The starting design is an 89-residue minibinder that lays its second and third helices against a largely helical face of its target, a DUF1492 domain-containing protein from Lactobacillales.

Starting design: SDADDAAEAAYVAELPEIRARYGEDPNSNIRFNIRVFKSALDTYRFLKANYDAMPPGSEGAQRLKPILAKHLEGAKSRLEDFEAAVRSQ

Target: MTPKEYLKQTDAMKKHINSLEVDLEEMRALSCSVSAVRYGEERINSGTKNTEAPFIRSLERIAEMESKIEQAKQGLLNLKLTISELIDTLDDVDERAVLRARYVNGKSWSVIAKQMCYSQSTVHRIHANALKHFPTLN

Here is the predicted structure of the unmutated complex.
């Protein structure tokens, strides 16, 4: 695995978390539709345990999805901590700053260039050099 | 990437109070923690509203009560994570 492929894993994990959050939002919307049917129609009173079970299960699945999202977020935070430690092994101050800004803090190349008072061309050169010096993985 | 920034901006737009305060923060960890906290808070609020609408002592209320407590603690933890991220700047 190349240093660039390793560092870009933060982007992939963010995208995964985003997709889970979209799924959760959809599950909540569906559960609201079920809730309105069950509790808004109390004039039809029959075996209440059977009519509540699917709704209660939908709420439990929503809770389970949030727990899954939390685990994925913890994984991302752990990855960022490891990346931060690996970045700190680099000798060059500018190389550390570029990698941290890009892969730990998720800044765009234009923002990095502005904050460091460099051209984007200079930032990309520093980035290329930083990848060459990045610790070997495995 | 610009695509990741656009996705986070759309998420933050659903939380105007936090967006007004932190929505343009260049530190992506701040933006990420805002999104994480809002998700946990929205889930807690959703479960709370359904719990409060249930008859007291019902089977549904009894099953949701421990789940609700867990998610309240989760939302508090995400708020603490956000506050820690702000302090680390």
């Amino acid at each position: 695995m190349t240093p660039k492929e390793y560092l870009k894993q933060t982007d992939a994990m963010k995208k995964h978390i985003n997709s889970l959050e979209v799924d959760l939002e959809e599950m909540r919307a569906l559960s609201c539709s079920v809730s309105a049917v069950r509790y808004g129609e109390e004039r039809i009173n029959s075996g209440t345990k059977n009519t509540e079970a699917p709704f209660i299960r939908s709420l439990e699945r929503i809770a389970e999805m949030e727990s899954k999202i939390e685990q994925a977020k913890q994984g991302l935070l752990n990855l960022k901590l490891t990346i931060s430690e690996l970045i700190d092994t680099l000798d060059d101050v500018d190389e550390r700053a570029v990698l941290r800004a890009r892969y730990v803090n998720g800044k765009s190349w234009s923002v990095i260039a502005k904050q460091m008072c460099y051209s984007q061309s200079t930032v990309h050169r520093i980035h290329a050099n930083a990848l060459k010096h990045f610790p070997t993985l495995n | 990437s610009d695509a990741d920034d656009a996705a986070e901006a759309a998420y933050v737009a659903e939380l105007p109070e936090i967006r007004a305060r932190y929505g343009e923060d260049p530190n992506s960890n701040i933006r990420f923690n805002i999104r994480v906290f809002k998700s946990a808070l929205d889930t807690y609020r959703f479960l709370k509203a359904n719990y409060d609408a249930m008859p007291p002592g019902s089977e549904g209320a009894q099953r949701l009560k421990p789940i609700l407590a867990k998610h309240l603690e989760g939302a508090k933890s995400r708020l603490e994570d956000f506050e820690a991220a702000v302090r680390s700047q």

On binder helix 2, Phe32 rests against target Ile17, Lys73 and Leu76, while Phe46, Leu47 and Asn50 gather around target Leu59. Helix 3 adds salt bridges to target Glu60 and Glu70. All structures and binding outcomes here are computed rather than measured. Each design alters the running best, initially the starting design.

## Design 1

Binder Ser39, in helix 2, hydrogen-bonds to target Glu66. Does changing serine 39 to phenylalanine bring stronger binding than that of the running best?

Prediction: No, binding weakens greatly, and no reliable bound arrangement emerges. The ring cannot make serine's hydrogen bond and probably crowds a charged surface.

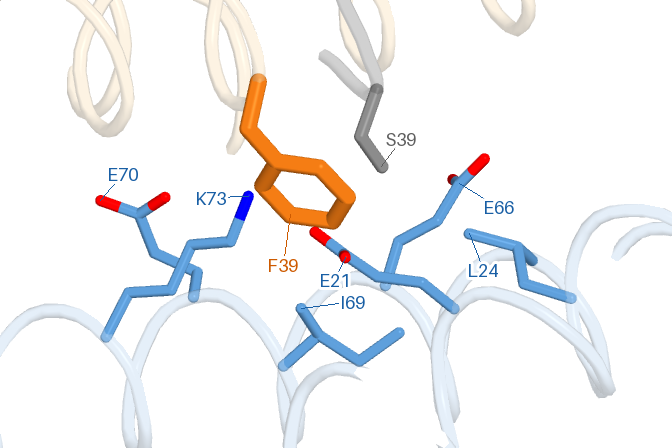
Serine 39 to phenylalanine, with the old side chain gray, the new one orange, and target residues including Glu21, Leu24 and Glu66 blue. Each close-up shows one of several predicted models, with close polar atoms joined by dashes; the text goes by what most predictions agree on, which may be fewer bonds.

## Design 2

Binder Phe32 lies against target Ile17, Lys73 and Leu76. How does the phenylalanine 32 to threonine variant bind compared with the running best?

Prediction: It binds more weakly, and its placement is uncertain. Threonine is likely too small to cover this patch.

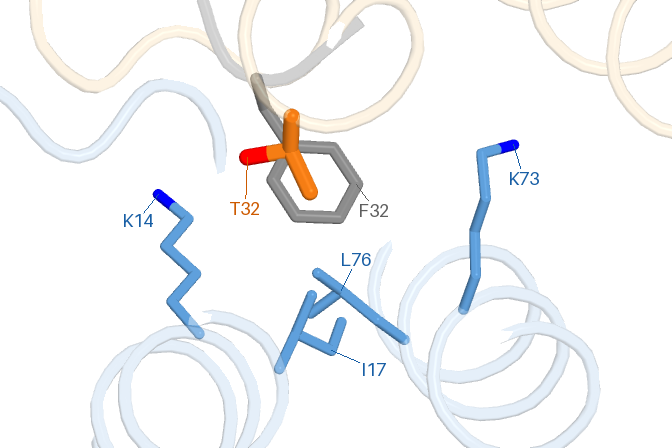
Phenylalanine 32 to threonine, beside target Lys14, Ile17, Lys73 and Leu76.

## Design 3

Binder Asn50, late in helix 2, touches target Leu59. Does changing asparagine 50 to leucine sacrifice binding strength?

Prediction: Yes, much strength is lost, along with any clear docking position. Despite the hydrophobic neighbor, a polar group may be needed here.

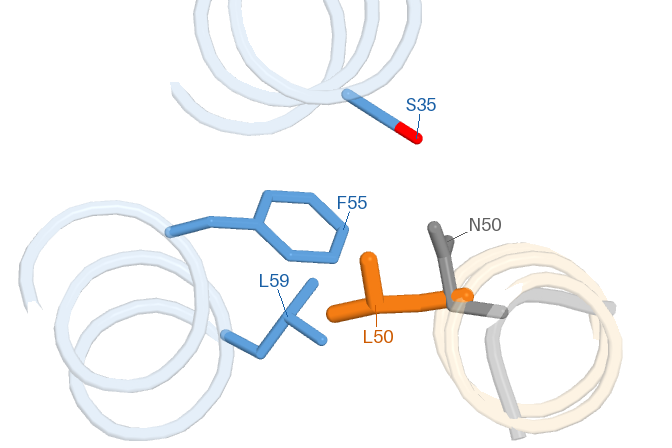
Asparagine 50 to leucine, overlaid on the earlier pose near target Ser35, Phe55 and Leu59.

## Design 4

Binder Phe46 nestles among target Arg28, Ser31, Leu59 and Ile62. Does changing phenylalanine 46 to glutamine strengthen binding?

Prediction: No, binding weakens, and the complex is poorly defined. A flexible amide probably cannot replace the ring's broad nonpolar surface.

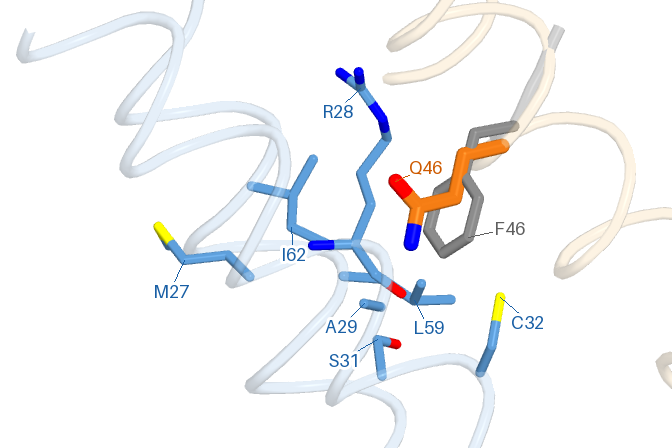
Phenylalanine 46 to glutamine, overlaid on the earlier pose near target Arg28, Ser31, Leu59 and Ile62.

## Design 5

Binder Asn29 in helix 2 hydrogen-bonds to target Lys80, and binder Arg78 in helix 3 pairs with target Glu70. How does binding compare after changing asparagine 29 to histidine and arginine 78 to lysine?

Prediction: It is weaker, with no dependable pose. Either substitution could disturb a polar link, and their effects cannot be separated.

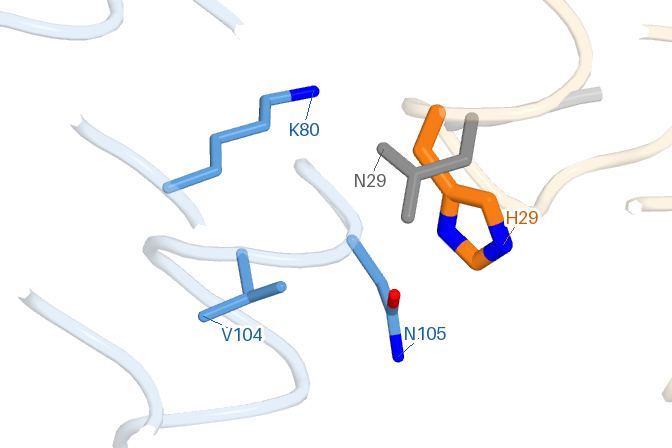
Asparagine 29 to histidine, overlaid on the earlier pose near target Lys80, Val104 and Asn105.

## Design 6

Binder Asn50 still leans on target Leu59. Does changing asparagine 50 to histidine sacrifice strength?

Prediction: No, strength is roughly preserved, though the substitution is not adopted. Histidine keeps the contact with target Leu59, touches target Phe55 and hydrogen-bonds to target Tyr39. Its polarity may explain why it is tolerated where leucine is not.

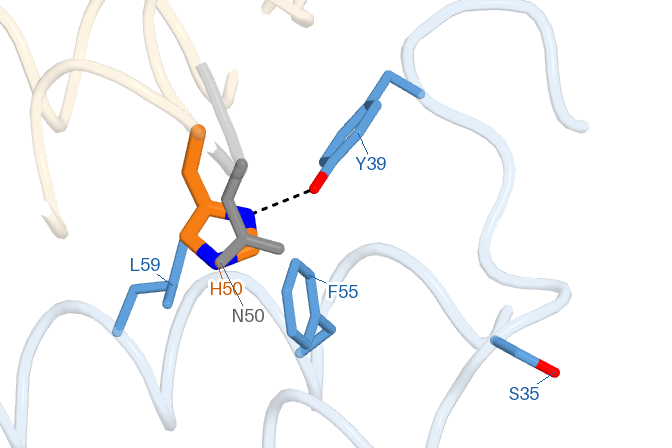
Asparagine 50 to histidine, beside target Tyr39, Phe55 and Leu59.

## Design 7

Binder Thr43 in helix 2 hydrogen-bonds to target Arg28 and Glu66, while binder Glu59 in helix 3 has no lasting target contact. Does changing threonine 43 to arginine and glutamate 59 to aspartate bring stronger binding?

Prediction: No, binding weakens sharply, and the binder cannot be placed reliably. A long cation may crowd and repel target Arg28, though neither substitution is tested alone.

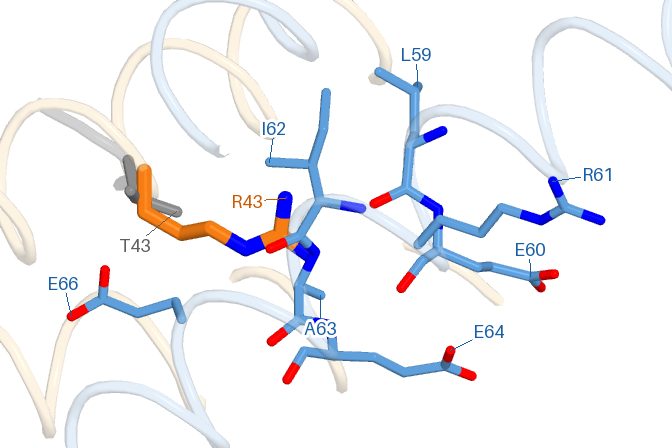
Threonine 43 to arginine, overlaid on the earlier pose near target Ile62, Ala63 and Glu66.

## Design 8

Binder Phe32 covers target Ile17, Lys73 and Leu76, and binder Asn50 meets target Leu59. How does a variant changing phenylalanine 32 to isoleucine and asparagine 50 to arginine bind?

Prediction: It binds more weakly than the running best, in no settled orientation. This fits a preference for a ring at position 32, but the arginine could also contribute.

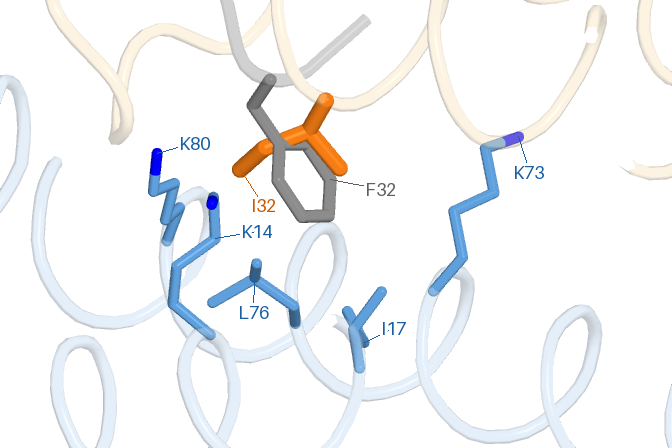
Phenylalanine 32 to isoleucine, beside target Ile17, Lys73 and Leu76.

## Design 9

Binder Ser1, in the loop that begins the chain, has no regular partner on the target. Does changing serine 1 to valine sacrifice strength?

Prediction: No, strength improves, and Val1 joins the running best. Valine has no regular partner either, so contacts do not explain the gain.

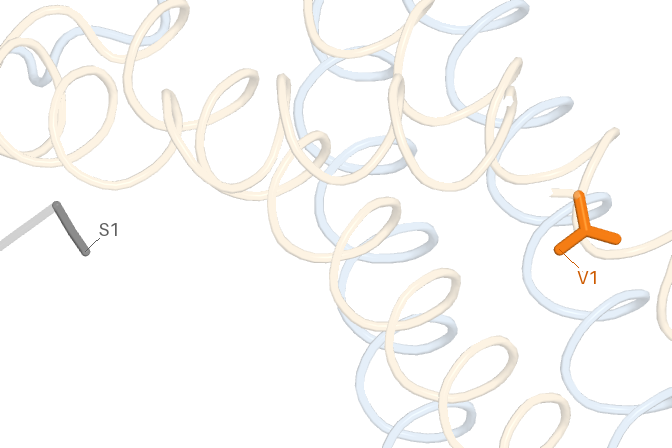
Serine 1 to valine, with the old binder overlaid on the new pose and no target residue close enough to draw.

## Design 10

Binder Val36, in helix 2, presses against target Lys73. Does changing valine 36 to glutamine strengthen binding?

Prediction: No, binding is far weaker, with no convincing complex. A compact nonpolar group probably fits the lysine's hydrocarbon stem better than a longer amide.

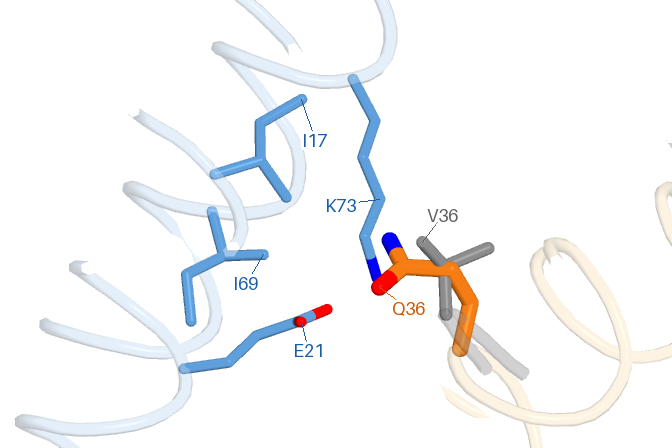
Valine 36 to glutamine, overlaid on the earlier pose near target Ile17, Ile69 and Lys73.

## Design 11

Binder Thr43 hydrogen-bonds to target Arg28 and Glu66, while binder Ala53, ending helix 2, grazes target Tyr39. How does binding compare after changing threonine 43 to lysine and alanine 53 to tyrosine?

Prediction: It is much weaker, and the docking is uncertain. A long cation at position 43 is again suspect, although tyrosine's bulk may matter too.

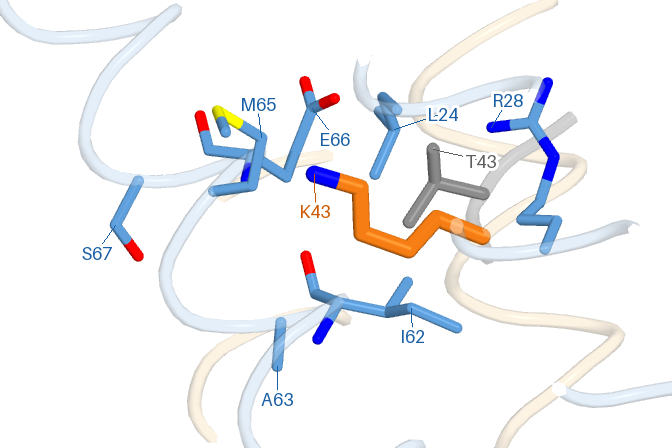
Threonine 43 to lysine, overlaid on the earlier pose near target Arg28, Ile62 and Glu66.

## Design 12

Binder Asn29 now only brushes target Lys80 and Val104, and binder Val36 contacts target Lys73. Does changing asparagine 29 to tyrosine and valine 36 to glutamine sacrifice strength?

Prediction: Yes, a great deal, leaving no trustworthy pose. Gln36 causes a large loss alone, so tyrosine's effect is unclear.

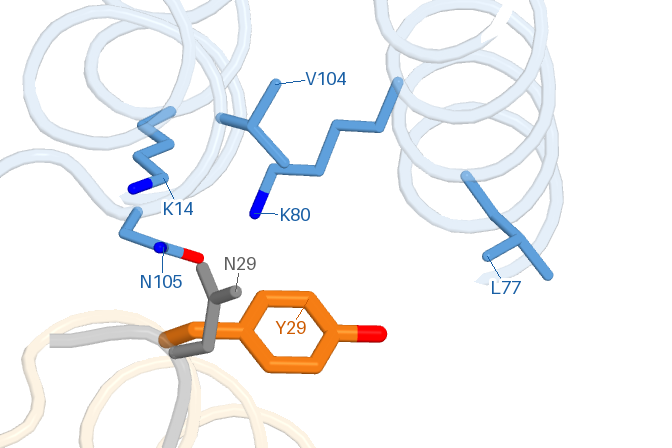
Asparagine 29 to tyrosine, overlaid on the earlier pose near target Lys14, Lys80 and Val104.

## Design 13

Binder Met54, in the loop after helix 2, rests on target Ile56. Does changing methionine 54 to arginine bring stronger binding?

Prediction: No, binding falls steeply, and the bound position is unresolved. A charge likely suits this hydrophobic contact poorly.

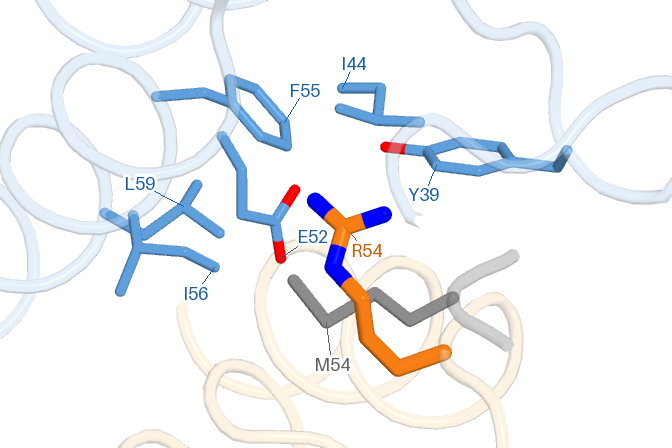
Methionine 54 to arginine, beside target Phe55, Ile56 and Leu59.

## Design 14

Binder Ser28, opening helix 2, hydrogen-bonds to the backbone of target Asn105. How does the serine 28 to histidine variant bind compared with the running best?

Prediction: It binds more weakly. Histidine hydrogen-bonds to target Lys80 and lies against both it and target Asn105, but the backbone bond is gone. Small serine probably allows a closer approach to the main chain.

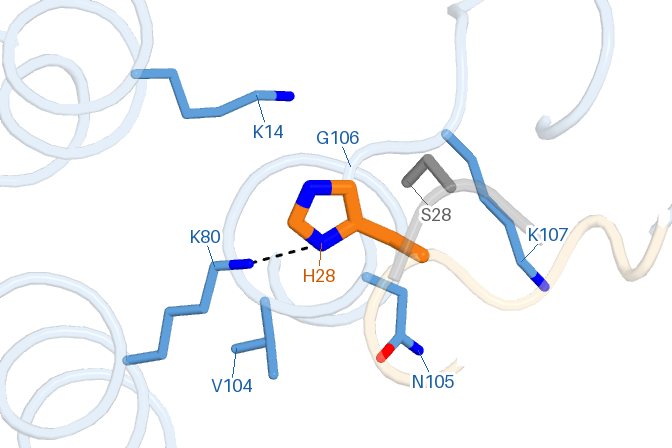
Serine 28 to histidine, beside target Lys80, Asn105 and Gly106.

## Design 15

Binder His71, in helix 3, touches target Ala63 and Glu66 and hydrogen-bonds to that alanine's backbone. Does changing histidine 71 to arginine sacrifice strength?

Prediction: No, strength improves, and Arg71 is carried forward. It keeps the packing and trades the backbone bond for a hydrogen bond to target Ser67 and a salt bridge with target Glu70. Its reach and charge likely suit this acidic stretch.

Elsewhere, the backbone of binder Asn27 gains a hydrogen bond to target Lys14, as does binder Asn33 to target Lys73. Binder Thr43 loses its bond to target Glu66, and binder Arg78 now sits near the like charge of target Lys73.

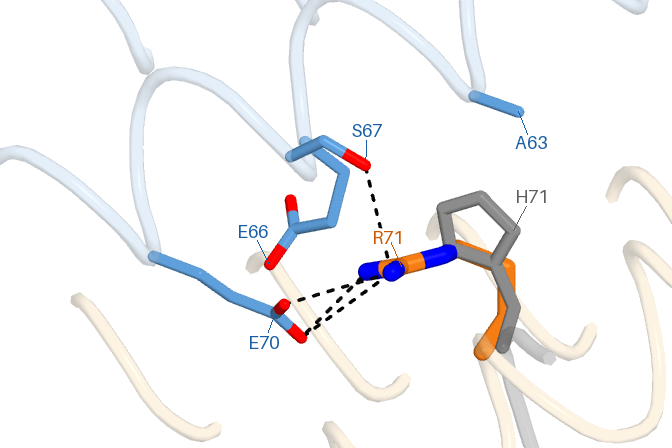
Histidine 71 to arginine, beside target Ala63, Glu66, Ser67 and Glu70.

## Design 16

In binder helix 3, Ala75 makes no consistent target contact, while Arg78 pairs with target Glu70 close to target Lys73. Does changing alanine 75 to valine and arginine 78 to glutamine strengthen binding?

Prediction: Yes, stronger binding results, and both substitutions are kept. Gln78 gives up the salt bridge and hydrogen-bonds to target Lys73, and binder Thr43 regains its bond to target Glu66. Relief of charge repulsion is plausible, but Val75 may contribute despite still lacking a steady contact.

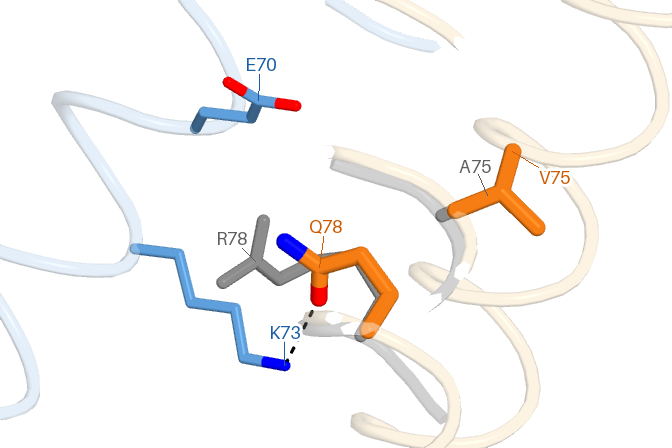
Arginine 78 to glutamine and alanine 75 to valine, with target Glu70 and Lys73.

## Design 17

Binder Asp25, in the loop before helix 2, has no stable hold on the target. How does the aspartate 25 to serine variant bind?

Prediction: It binds more tightly and becomes the running best. Serine makes no lasting contact either, but binder Asn27 gains a hydrogen bond to the backbone of target Asn105, while binder Asn29 stops packing against that residue. The benefit may be indirect, through the loop's shape.

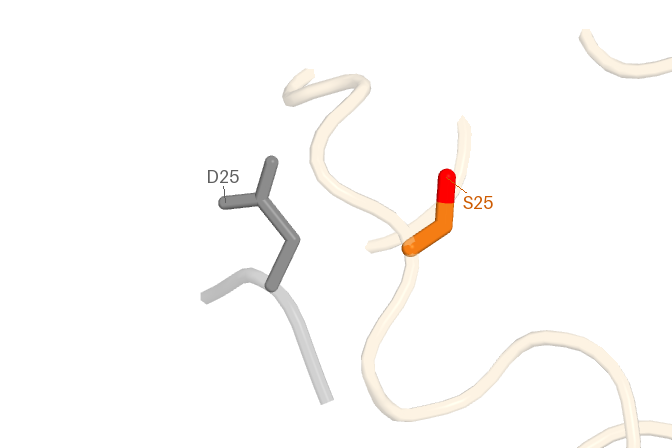
Aspartate 25 to serine, with the old binder overlaid on the new pose and no target residue close enough to draw.

## Design 18

Binder Asn29 now hydrogen-bonds to target Lys14 and Lys80 and to the backbone of target Val104 and Asn105. Does changing asparagine 29 to glutamine sacrifice strength?

Prediction: Yes, strength is lost, so Asn29 stays. Glutamine lies against target Lys80 and Asn105 but hydrogen-bonds only to the lysine. Binder Asn27 swaps its bond to target Asn105 for packing, binder Ser28 meets target Gly106, and binder Arg35 gains a salt bridge with target Glu21. The extra methylene probably pushes the amide out of its network, outweighing these additions.

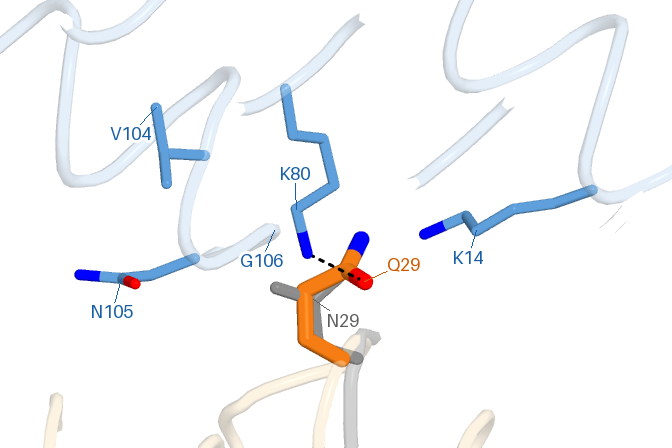
Asparagine 29 to glutamine, beside target Lys14, Lys80, Val104 and Asn105.

## The overall best

Design 17 is the overall best, predicted to bind far more strongly than the starting design. It carries serine 1 to valine, aspartate 25 to serine, histidine 71 to arginine, alanine 75 to valine and arginine 78 to glutamine.

Final design: VDADDAAEAAYVAELPEIRARYGESPNSNIRFNIRVFKSALDTYRFLKANYDAMPPGSEGAQRLKPILAKRLEGVKSQLEDFEAAVRSQ

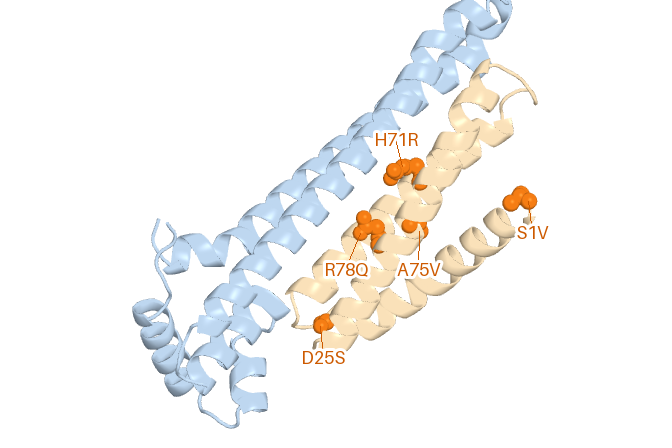
The whole final complex, with the target pale blue, the binder pale orange and the side chains that differ from the start as orange spheres.

## What the predictions favor

The predictions favor a hydrophobic grip along binder helix 2 and the loop after it: aromatic rings at 32 and 46 for the patches around target Leu76 and Leu59, compact valine at 36, and methionine at 54 for target Ile56. Among these they favor short polar side chains, namely binder Ser28 and Asn29 for the target backbone around Asn105, Ser39 in mid-helix, and Thr43 between target Arg28 and Glu66. Binder position 50 accepts asparagine or histidine.

On helix 3, they favor arginine at 71, reaching target Glu70, and neutral glutamine at 78 beside target Lys73, the latter tested only with Val75. Binder Val1 and Ser25 are also favored, without steady contacts of their own.

They argue against enlarging binder residues 28, 29 or 39, removing either aromatic ring, and placing glutamine at 36, leucine at 50 or arginine at 54. Long cations at 43 also look unfavorable, though that evidence comes only from paired substitutions.